Tuning a minibinder against a phage-related protein

The starting design is a minibinder of 89 residues that meets its target, a phage-related protein or one domain of it, through two helices and the loop between them.

Target sequence: MKESLIQKKILDFLKKRGCYAVKVIAANESGTPDILACCNGKFVGIEVKAGRNKPTKLQMHKLEKIKEAAGISMVAYSVEDVEKMLEDDNG

Starting binder sequence: SSIAREFQEDVEFLVELFLSGMIARKGAYIRFAELLEEVKEELKKSKDPEERRRLEAVAEAIAKIIAALEEGKSPEEVEKIYEEYARAQ

Backbone model:
């Protein structure tokens, strides 16, 4: 499955869940996550990958910065990955 | 071999994702299961005894990690499984 289709499915899921979610088309910083969202007041950054593809080191660094700022950051290969990460954050 | 080393690097990366909290337990399970199937496919092709030994070792490490995920082991416990495997290489 192509990353773009996975991205679209994740966006649809987030919007149905009630999140404000956007696909990042352009940003002034390299490595910005593919999807940014606000879910239940939490900043969420999602790097989408297909198959065995890995985030670059820069993409991982940006995800770490979101986590350091008390956001939720993840690497997602499917909608289920996003769903499970948002469930686990209800602690 | 370079193929077994690539698998080792893939295992290391997934362990780091789980340890850092950037992939959920179920997502990690699915990725390791897919990776194990790929190692098994490479074993079907491999004829070199040393390459086969290295592929079997990474397959065993992945299987242990999958079992640990199923048992609810912590990310740190999963990391230890990887480290024991990597140290033996």
């Amino acid at each position: 499955m192509k990353e773009s289709l996975i991205q679209k499915k994740i966006l649809d899921f987030l919007k149905k869940r009630g999140c404000y979610a956007v696909k990042v088309i352009a940003a002034n910083e390299s490595g910005t996550p593919d999807i940014l969202a606000c879910c239940n007041g939490k900043f969420v950054g999602i790097e989408v990958k297909a198959g065995r593809n890995k985030p670059t080191k820069l993409q991982m660094h940006k995800l770490e910065k979101i986590k350091e700022a008390a956001g939720i950051s993840m690497v997602a290969y499917s909608v289920e990955d996003v769903e499970k990460m948002l469930e686990d954050d209800n602690g | 071999s370079s193929i077994a080393r690539e698998f080792q690097e893939d295992v290391e990366f997934l362990v780091e994702l789980f340890l850092s909290g950037m992939i959920a337990r179920k997502g990690a399970y699915i990725r390791f299961a897919e990776l194990l199937e790929e190692v098994k496919e490479e074993l079907k092709k491999s004829k070199d005894p040393e390459e086969r030994r290295r592929l079997e070792a990474v397959a065993e490490a992945i299987a242990k990690i999958i079992a640990a995920l199923e048992e609810g082991k912590s990310p740190e416990e999963v990391e230890k499984i990887y480290e024991e495997y990597a140290r033996a290489q």

On the binder's first helix, Asp10 forms salt bridges with target Arg52 and Lys54, Phe13 rests on Lys54 and Pro55, Leu17 lies against Met60 and Val75, and Ser20 makes a backbone hydrogen bond to Lys67. In the loop, Met22 touches target Leu63 and Glu64 and pairs backbone to backbone with Val75, while Ala24 meets Lys84 and Met85. On the second helix, Lys26 lies beside target Lys84, Arg31 contacts Tyr77 and Asp81, and Glu38 pairs with Arg52.

All structures and binding effects described here are computed, and however reasonable they seem, none has been measured. Each candidate carries binder mutations and is compared with the reference, the best design so far.

The first candidate, F13L+L17V+S20V, is predicted to bind worse than the starting design. It has no reliable pose, so its contacts are unknown. Smaller side chains at binder positions 13 and 17 may cover target Pro55, Met60 and Val75 less fully, but the three mutations cannot be judged separately.

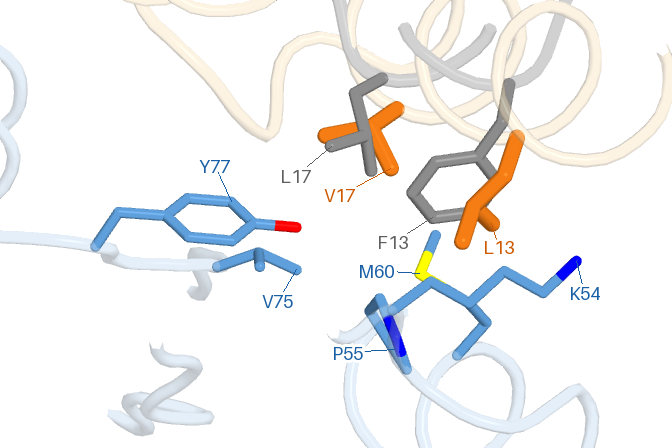
F13L and L17V near target Lys54, Pro55, Met60 and Val75, with old side chains gray, new ones orange and target residues blue. In every panel, a dashed line is a polar contact in that particular model; only those that persist from model to model count as bonds in the text.

With K26Y, the design is expected to be a stronger binder. Binder Lys26 holds a positive charge close to that of target Lys84. Tyrosine keeps the packing against Lys84 without the charge, so relief of repulsion is the likely benefit. This candidate becomes the reference.

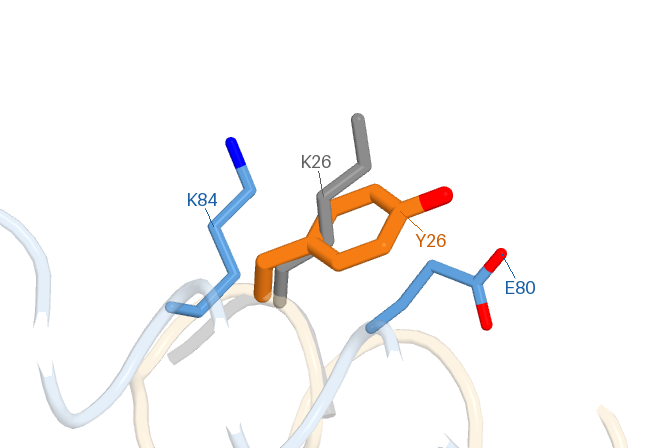
K26Y beside target Glu80 and Lys84.

M22R+E38W is predicted to bind far worse, and no pose can be trusted. Arginine would bring a charge to the greasy patch of target Met60 and Leu63, and tryptophan cannot keep the salt bridge to Arg52. Either mutation could be responsible, and both are dropped.

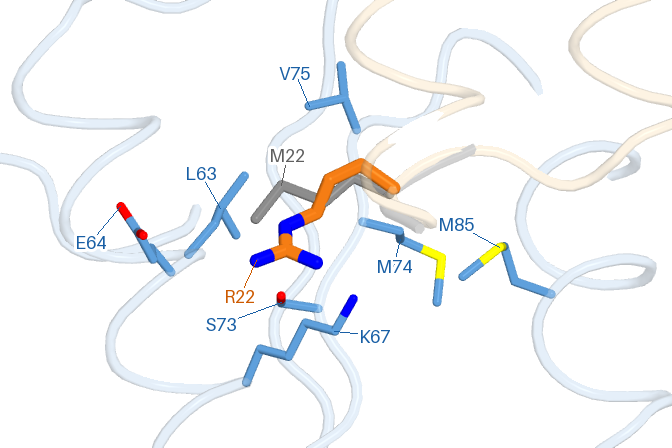
M22R among target Leu63, Glu64, Lys67, Met74 and Val75.

The pair I23M+E38Y is predicted to bind better. Binder Ile23 only grazes target Met85, whereas the longer, flexible methionine reaches Tyr77. Tyr38 trades the salt bridge with target Arg52 for packing, a familiar way for an aromatic ring to meet arginine. The credit cannot be divided, but that salt bridge appears dispensable. Both mutations join the reference.

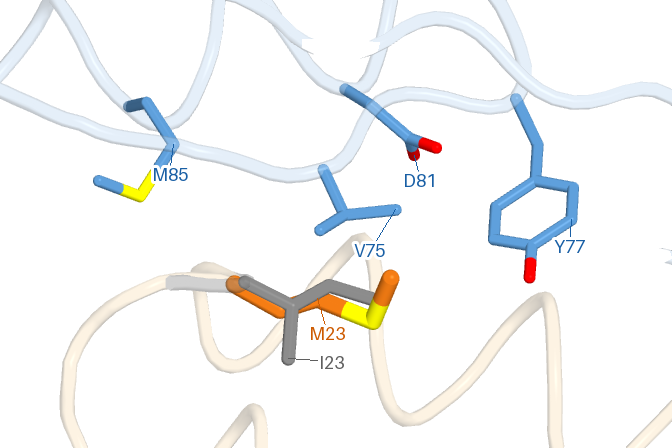
I23M near target Val75, Tyr77, Asp81 and Met85.

F13I+R31L+Y38R is expected to be a much weaker binder. No dependable pose emerges, though each mutation has a possible cost. Isoleucine removes the ring lying on target Lys54 and Pro55, leucine cannot pair with Asp81, and arginine would face the like charge of Arg52. The reference stands.

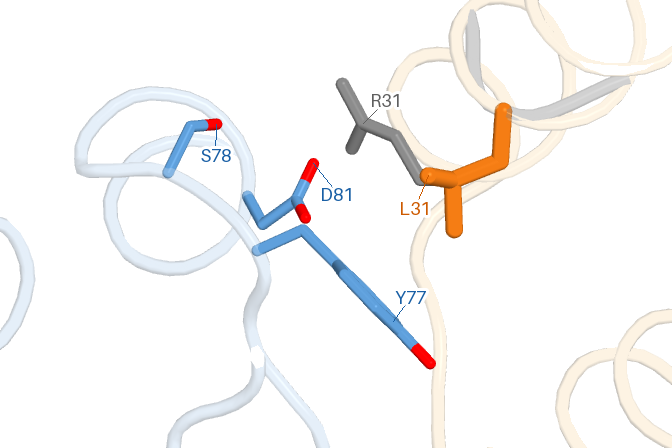
R31L, laid onto the earlier design's pose, near target Tyr77, Ser78 and Asp81.

The single mutation L35K gives a candidate predicted to bind worse, and it is discarded. Binder Leu35 scarcely reaches target Arg52, but lysine places a positive charge near it. Repulsion probably explains the loss, mirroring the case of position 26: even a peripheral residue can matter through its charge.

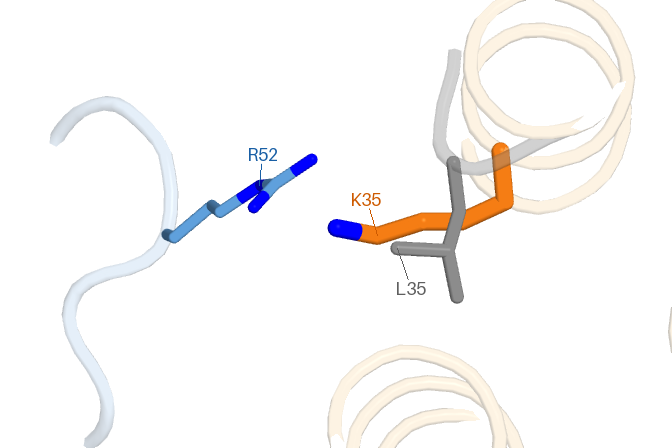
L35K next to target Arg52.

G21N is predicted to bind far worse and is also set aside. Binder Gly21 just brushes target Lys67, Ser73 and Met85, and the mutant has no convincing pose. Glycine fits tight spaces and adopts backbone angles that most residues resist, so it may be needed for room or for the shape of the loop. A residue with little contact is not necessarily free to change.

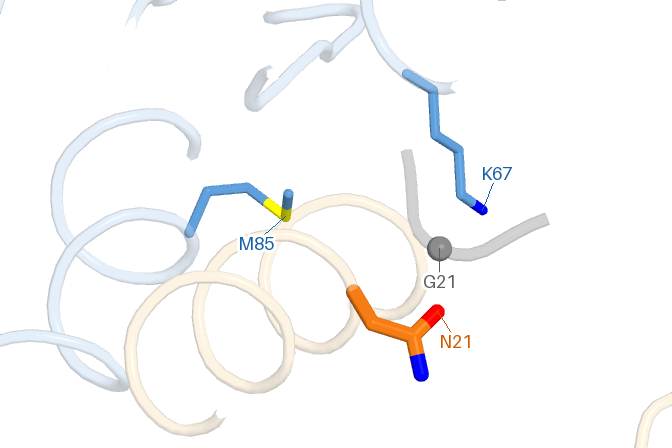
G21N, laid onto the earlier design's pose, near target Lys67 and Met85.

For E6R+F7M+L17F, the expectation is a much weaker binder, with an uncertain pose. Binder Arg6 would add positive charge near target Arg52, Met7 removes a ring that rests on that residue, and Phe17 might crowd Met60 and Val75. These explanations remain conjectures, and the reference is unchanged.

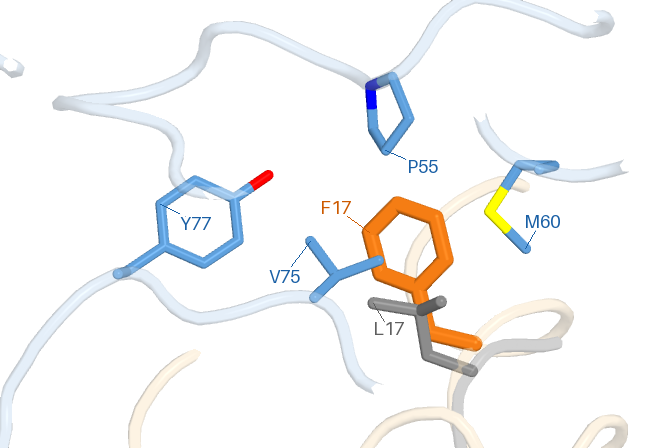
L17F near target Pro55, Met60, Val75 and Tyr77.

The candidate F13Y+G21D+R31I is predicted to bind far worse and cannot be placed reliably. It gives up the binder's salt bridge to target Asp81 and adds a hydroxyl to the ring beside Pro55. It also replaces Gly21, which was costly on its own with asparagine, so little can be concluded about the other two mutations. None is kept.

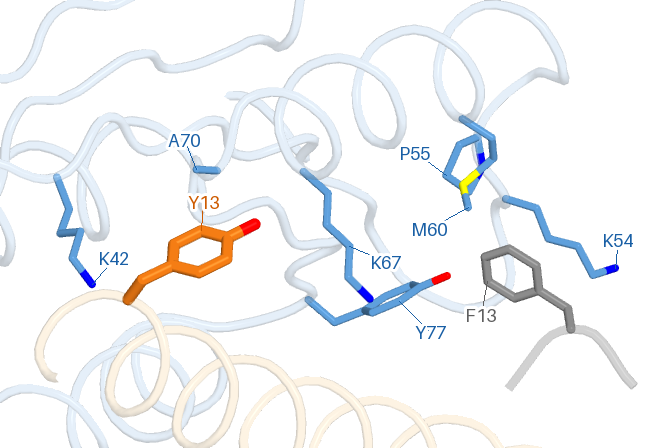
F13Y, laid onto the earlier design's pose, with target residues including Lys54, Pro55, Met60 and Tyr77.

Combining L17A+M22Y+A24T yields what is expected to be a stronger binder. Binder Tyr22 keeps the backbone pairing with target Val75, packs against Met60, Leu63 and Met74, and adds a hydrogen bond to the backbone of Glu64. Thr24 touches target Lys84 and Met85, as alanine did.

Binder Ala17 loses leucine's hold on target Met60 and Val75, but Phe13 now reaches Met60. The two aromatic rings may take over the surface that leucine vacates, although no mutation here is tested alone. All three pass into the reference.

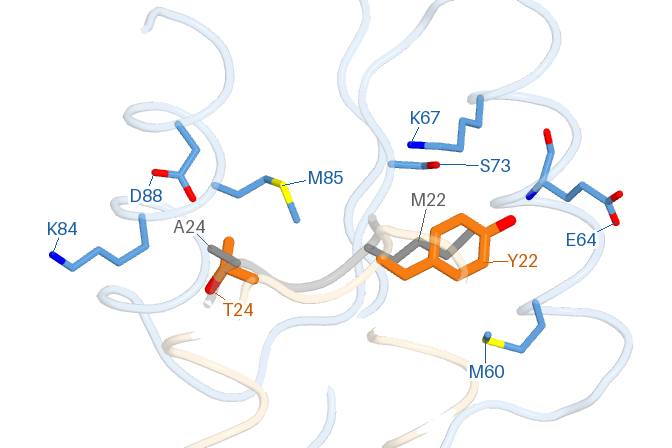
M22Y and A24T near target Met60, Glu64, Lys67, Lys84 and Met85.

E9Y+F13A is predicted to bind far worse, leaving the reference in place. Binder Glu9 makes only glancing contact with target Lys54, whereas Phe13 now spans Lys54, Pro55, Met60 and Val75. Cutting that ring back to a methyl group is the likelier cause, but there is no credible pose to confirm it.

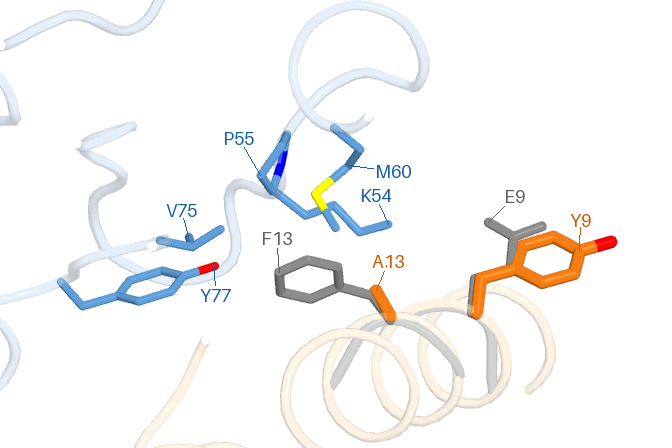
F13A and E9Y, laid onto the earlier design's pose, near target Lys54, Pro55, Met60 and Val75.

E6A+F7Y+L35T is expected to be a weaker binder and is not adopted. Binder Tyr7 keeps its packing on target Arg52 and gains a hydrogen bond to it, Ala6 remains marginal, and Thr35 loses leucine's faint contact. The contacts do not readily explain the outcome, though removing a negative charge near Arg52 may contribute. An added hydrogen bond does not guarantee an improvement.

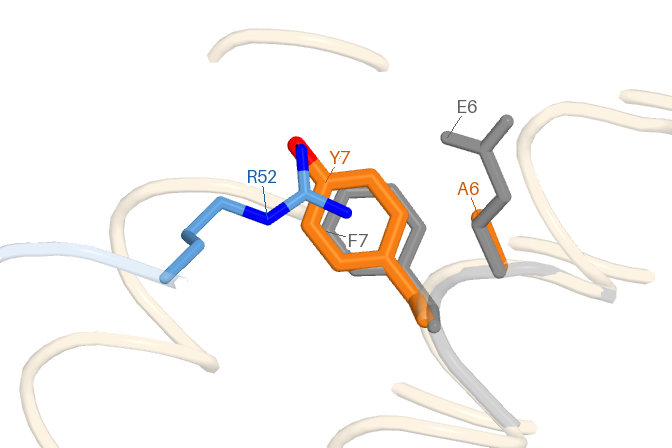
F7Y and E6A around target Arg52.

With E6A+D10H+F13N, the candidate is predicted to bind far worse and has no well-defined pose. Histidine lacks the negative charge that pairs binder Asp10 with target Arg52 and Lys54, and asparagine is a small, polar substitute for Phe13. Losing both anchors together plausibly loosens the first helix. The reference is retained.

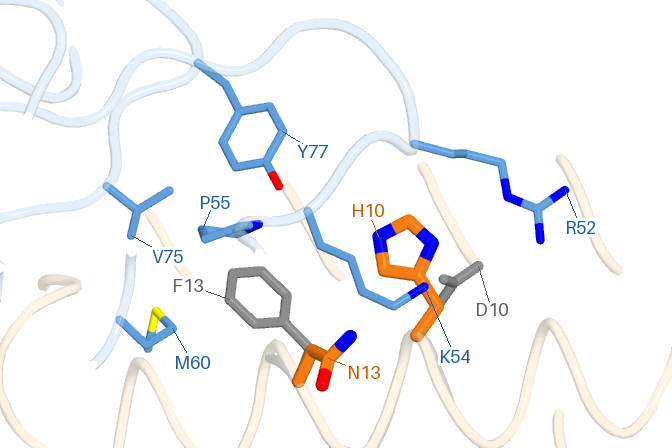
F13N and D10H, laid onto the earlier design's pose, near target Arg52, Lys54, Pro55 and Met60.

Y22L+R31H+Y38S is expected to be a much weaker binder, so it goes no further. Binder Leu22 preserves the Val75 pairing and much of the packing but loses the hydrogen bond to target Glu64. His31 still touches target Tyr77 but lacks the bond that Arg31 makes to the Gly51 backbone in this reference, and Ser38 hardly reaches Arg52.

Binder Glu16 also comes near the like charge of target Glu64. A new backbone hydrogen bond from binder Gly21 to target Lys67 apparently cannot offset these combined costs.

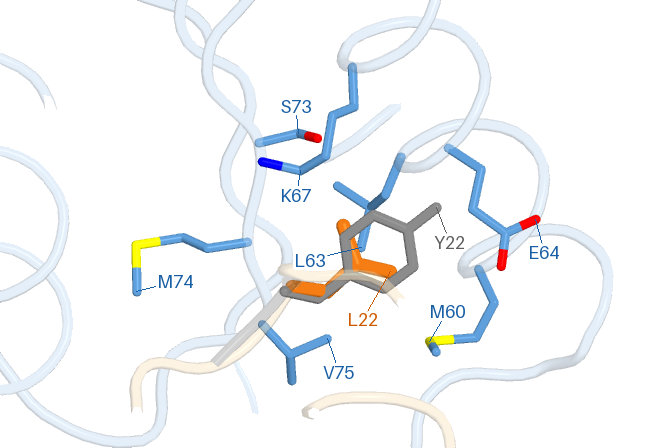
Y22L among target Met60, Leu63, Glu64, Met74 and Val75.

F13Y+G21Y is predicted to bind far worse, and its placement is unresolved. A bulky ring replaces binder Gly21, which may suffice to disrupt the loop. The effect of tyrosine at position 13 is therefore again obscured, and neither mutation is carried forward.

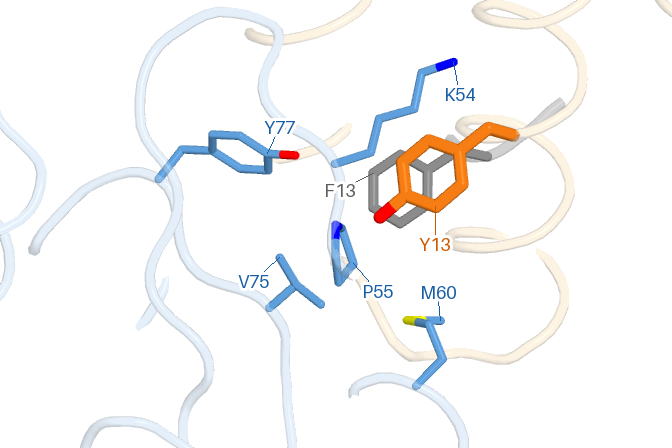
F13Y near target Lys54, Pro55, Met60 and Val75.

The candidate E16S+A33K is predicted to bind better and becomes the reference. Neither position has a lasting contact with the target, before or after. Elsewhere, binder Ser20 regains its backbone hydrogen bond to target Lys67, while Phe13 slips off Met60. Removing a negative charge in the vicinity of target Glu64 might help, but the contacts leave the gain largely unexplained.

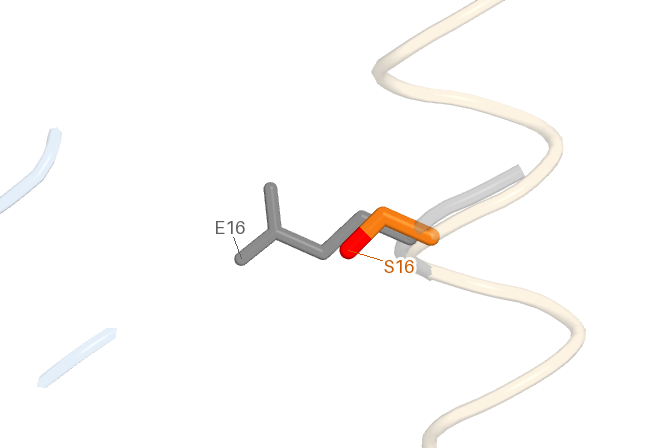
E16S, with no target residue close enough to be drawn.

This reference is the best design overall, carrying E16S+L17A+M22Y+I23M+A24T+K26Y+A33K+E38Y. Its interface is modelled with confidence, and it is expected to be a much stronger binder than the starting design.

Final binder sequence: SSIAREFQEDVEFLVSAFLSGYMTRYGAYIRFKELLEYVKEELKKSKDPEERRRLEAVAEAIAKIIAALEEGKSPEEVEKIYEEYARAQ

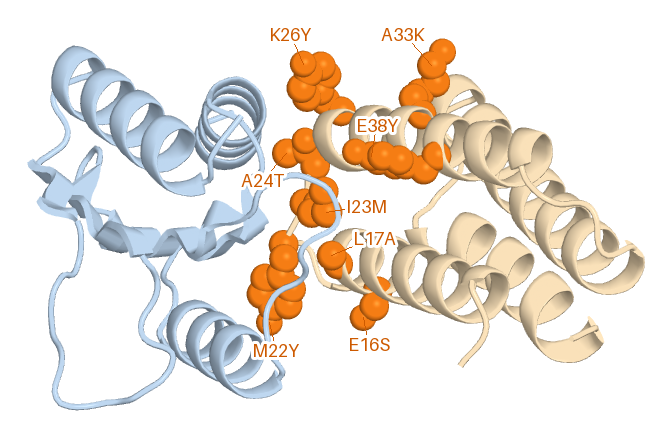
The final complex, with the target pale blue, the binder pale orange and side chains that differ from the start as orange spheres.

On the first helix, the predictions favor an acidic binder residue at position 10 for target Arg52 and Lys54, and phenylalanine at 13 over Lys54, Pro55 and Val75. Every candidate that replaces Phe13 is predicted to bind worse, though always with other mutations present. Binder Ser20 supplies a backbone hydrogen bond to Lys67, and position 17 can be small, at least alongside Tyr22 and Thr24.

In the loop, they favor glycine at 21 and tyrosine at 22, covering target Met60 and Leu63 while its backbone pairs with Val75. Methionine at 23 reaches target Tyr77, and a small residue at 24 fits against Lys84 and Met85. On the second helix, they favor an uncharged ring at 26 against target Glu80 and Lys84, arginine at 31 for Tyr77 and Asp81, and tyrosine at 38, which joins binder Phe7 in packing on Arg52.

The clearest things to avoid, each supported by a single mutation, are a positive charge near target Arg52 or Lys84 and the replacement of binder Gly21. The predictions favor meeting this target's basic side chains with acids or aromatic rings while keeping its hydrophobic patch covered.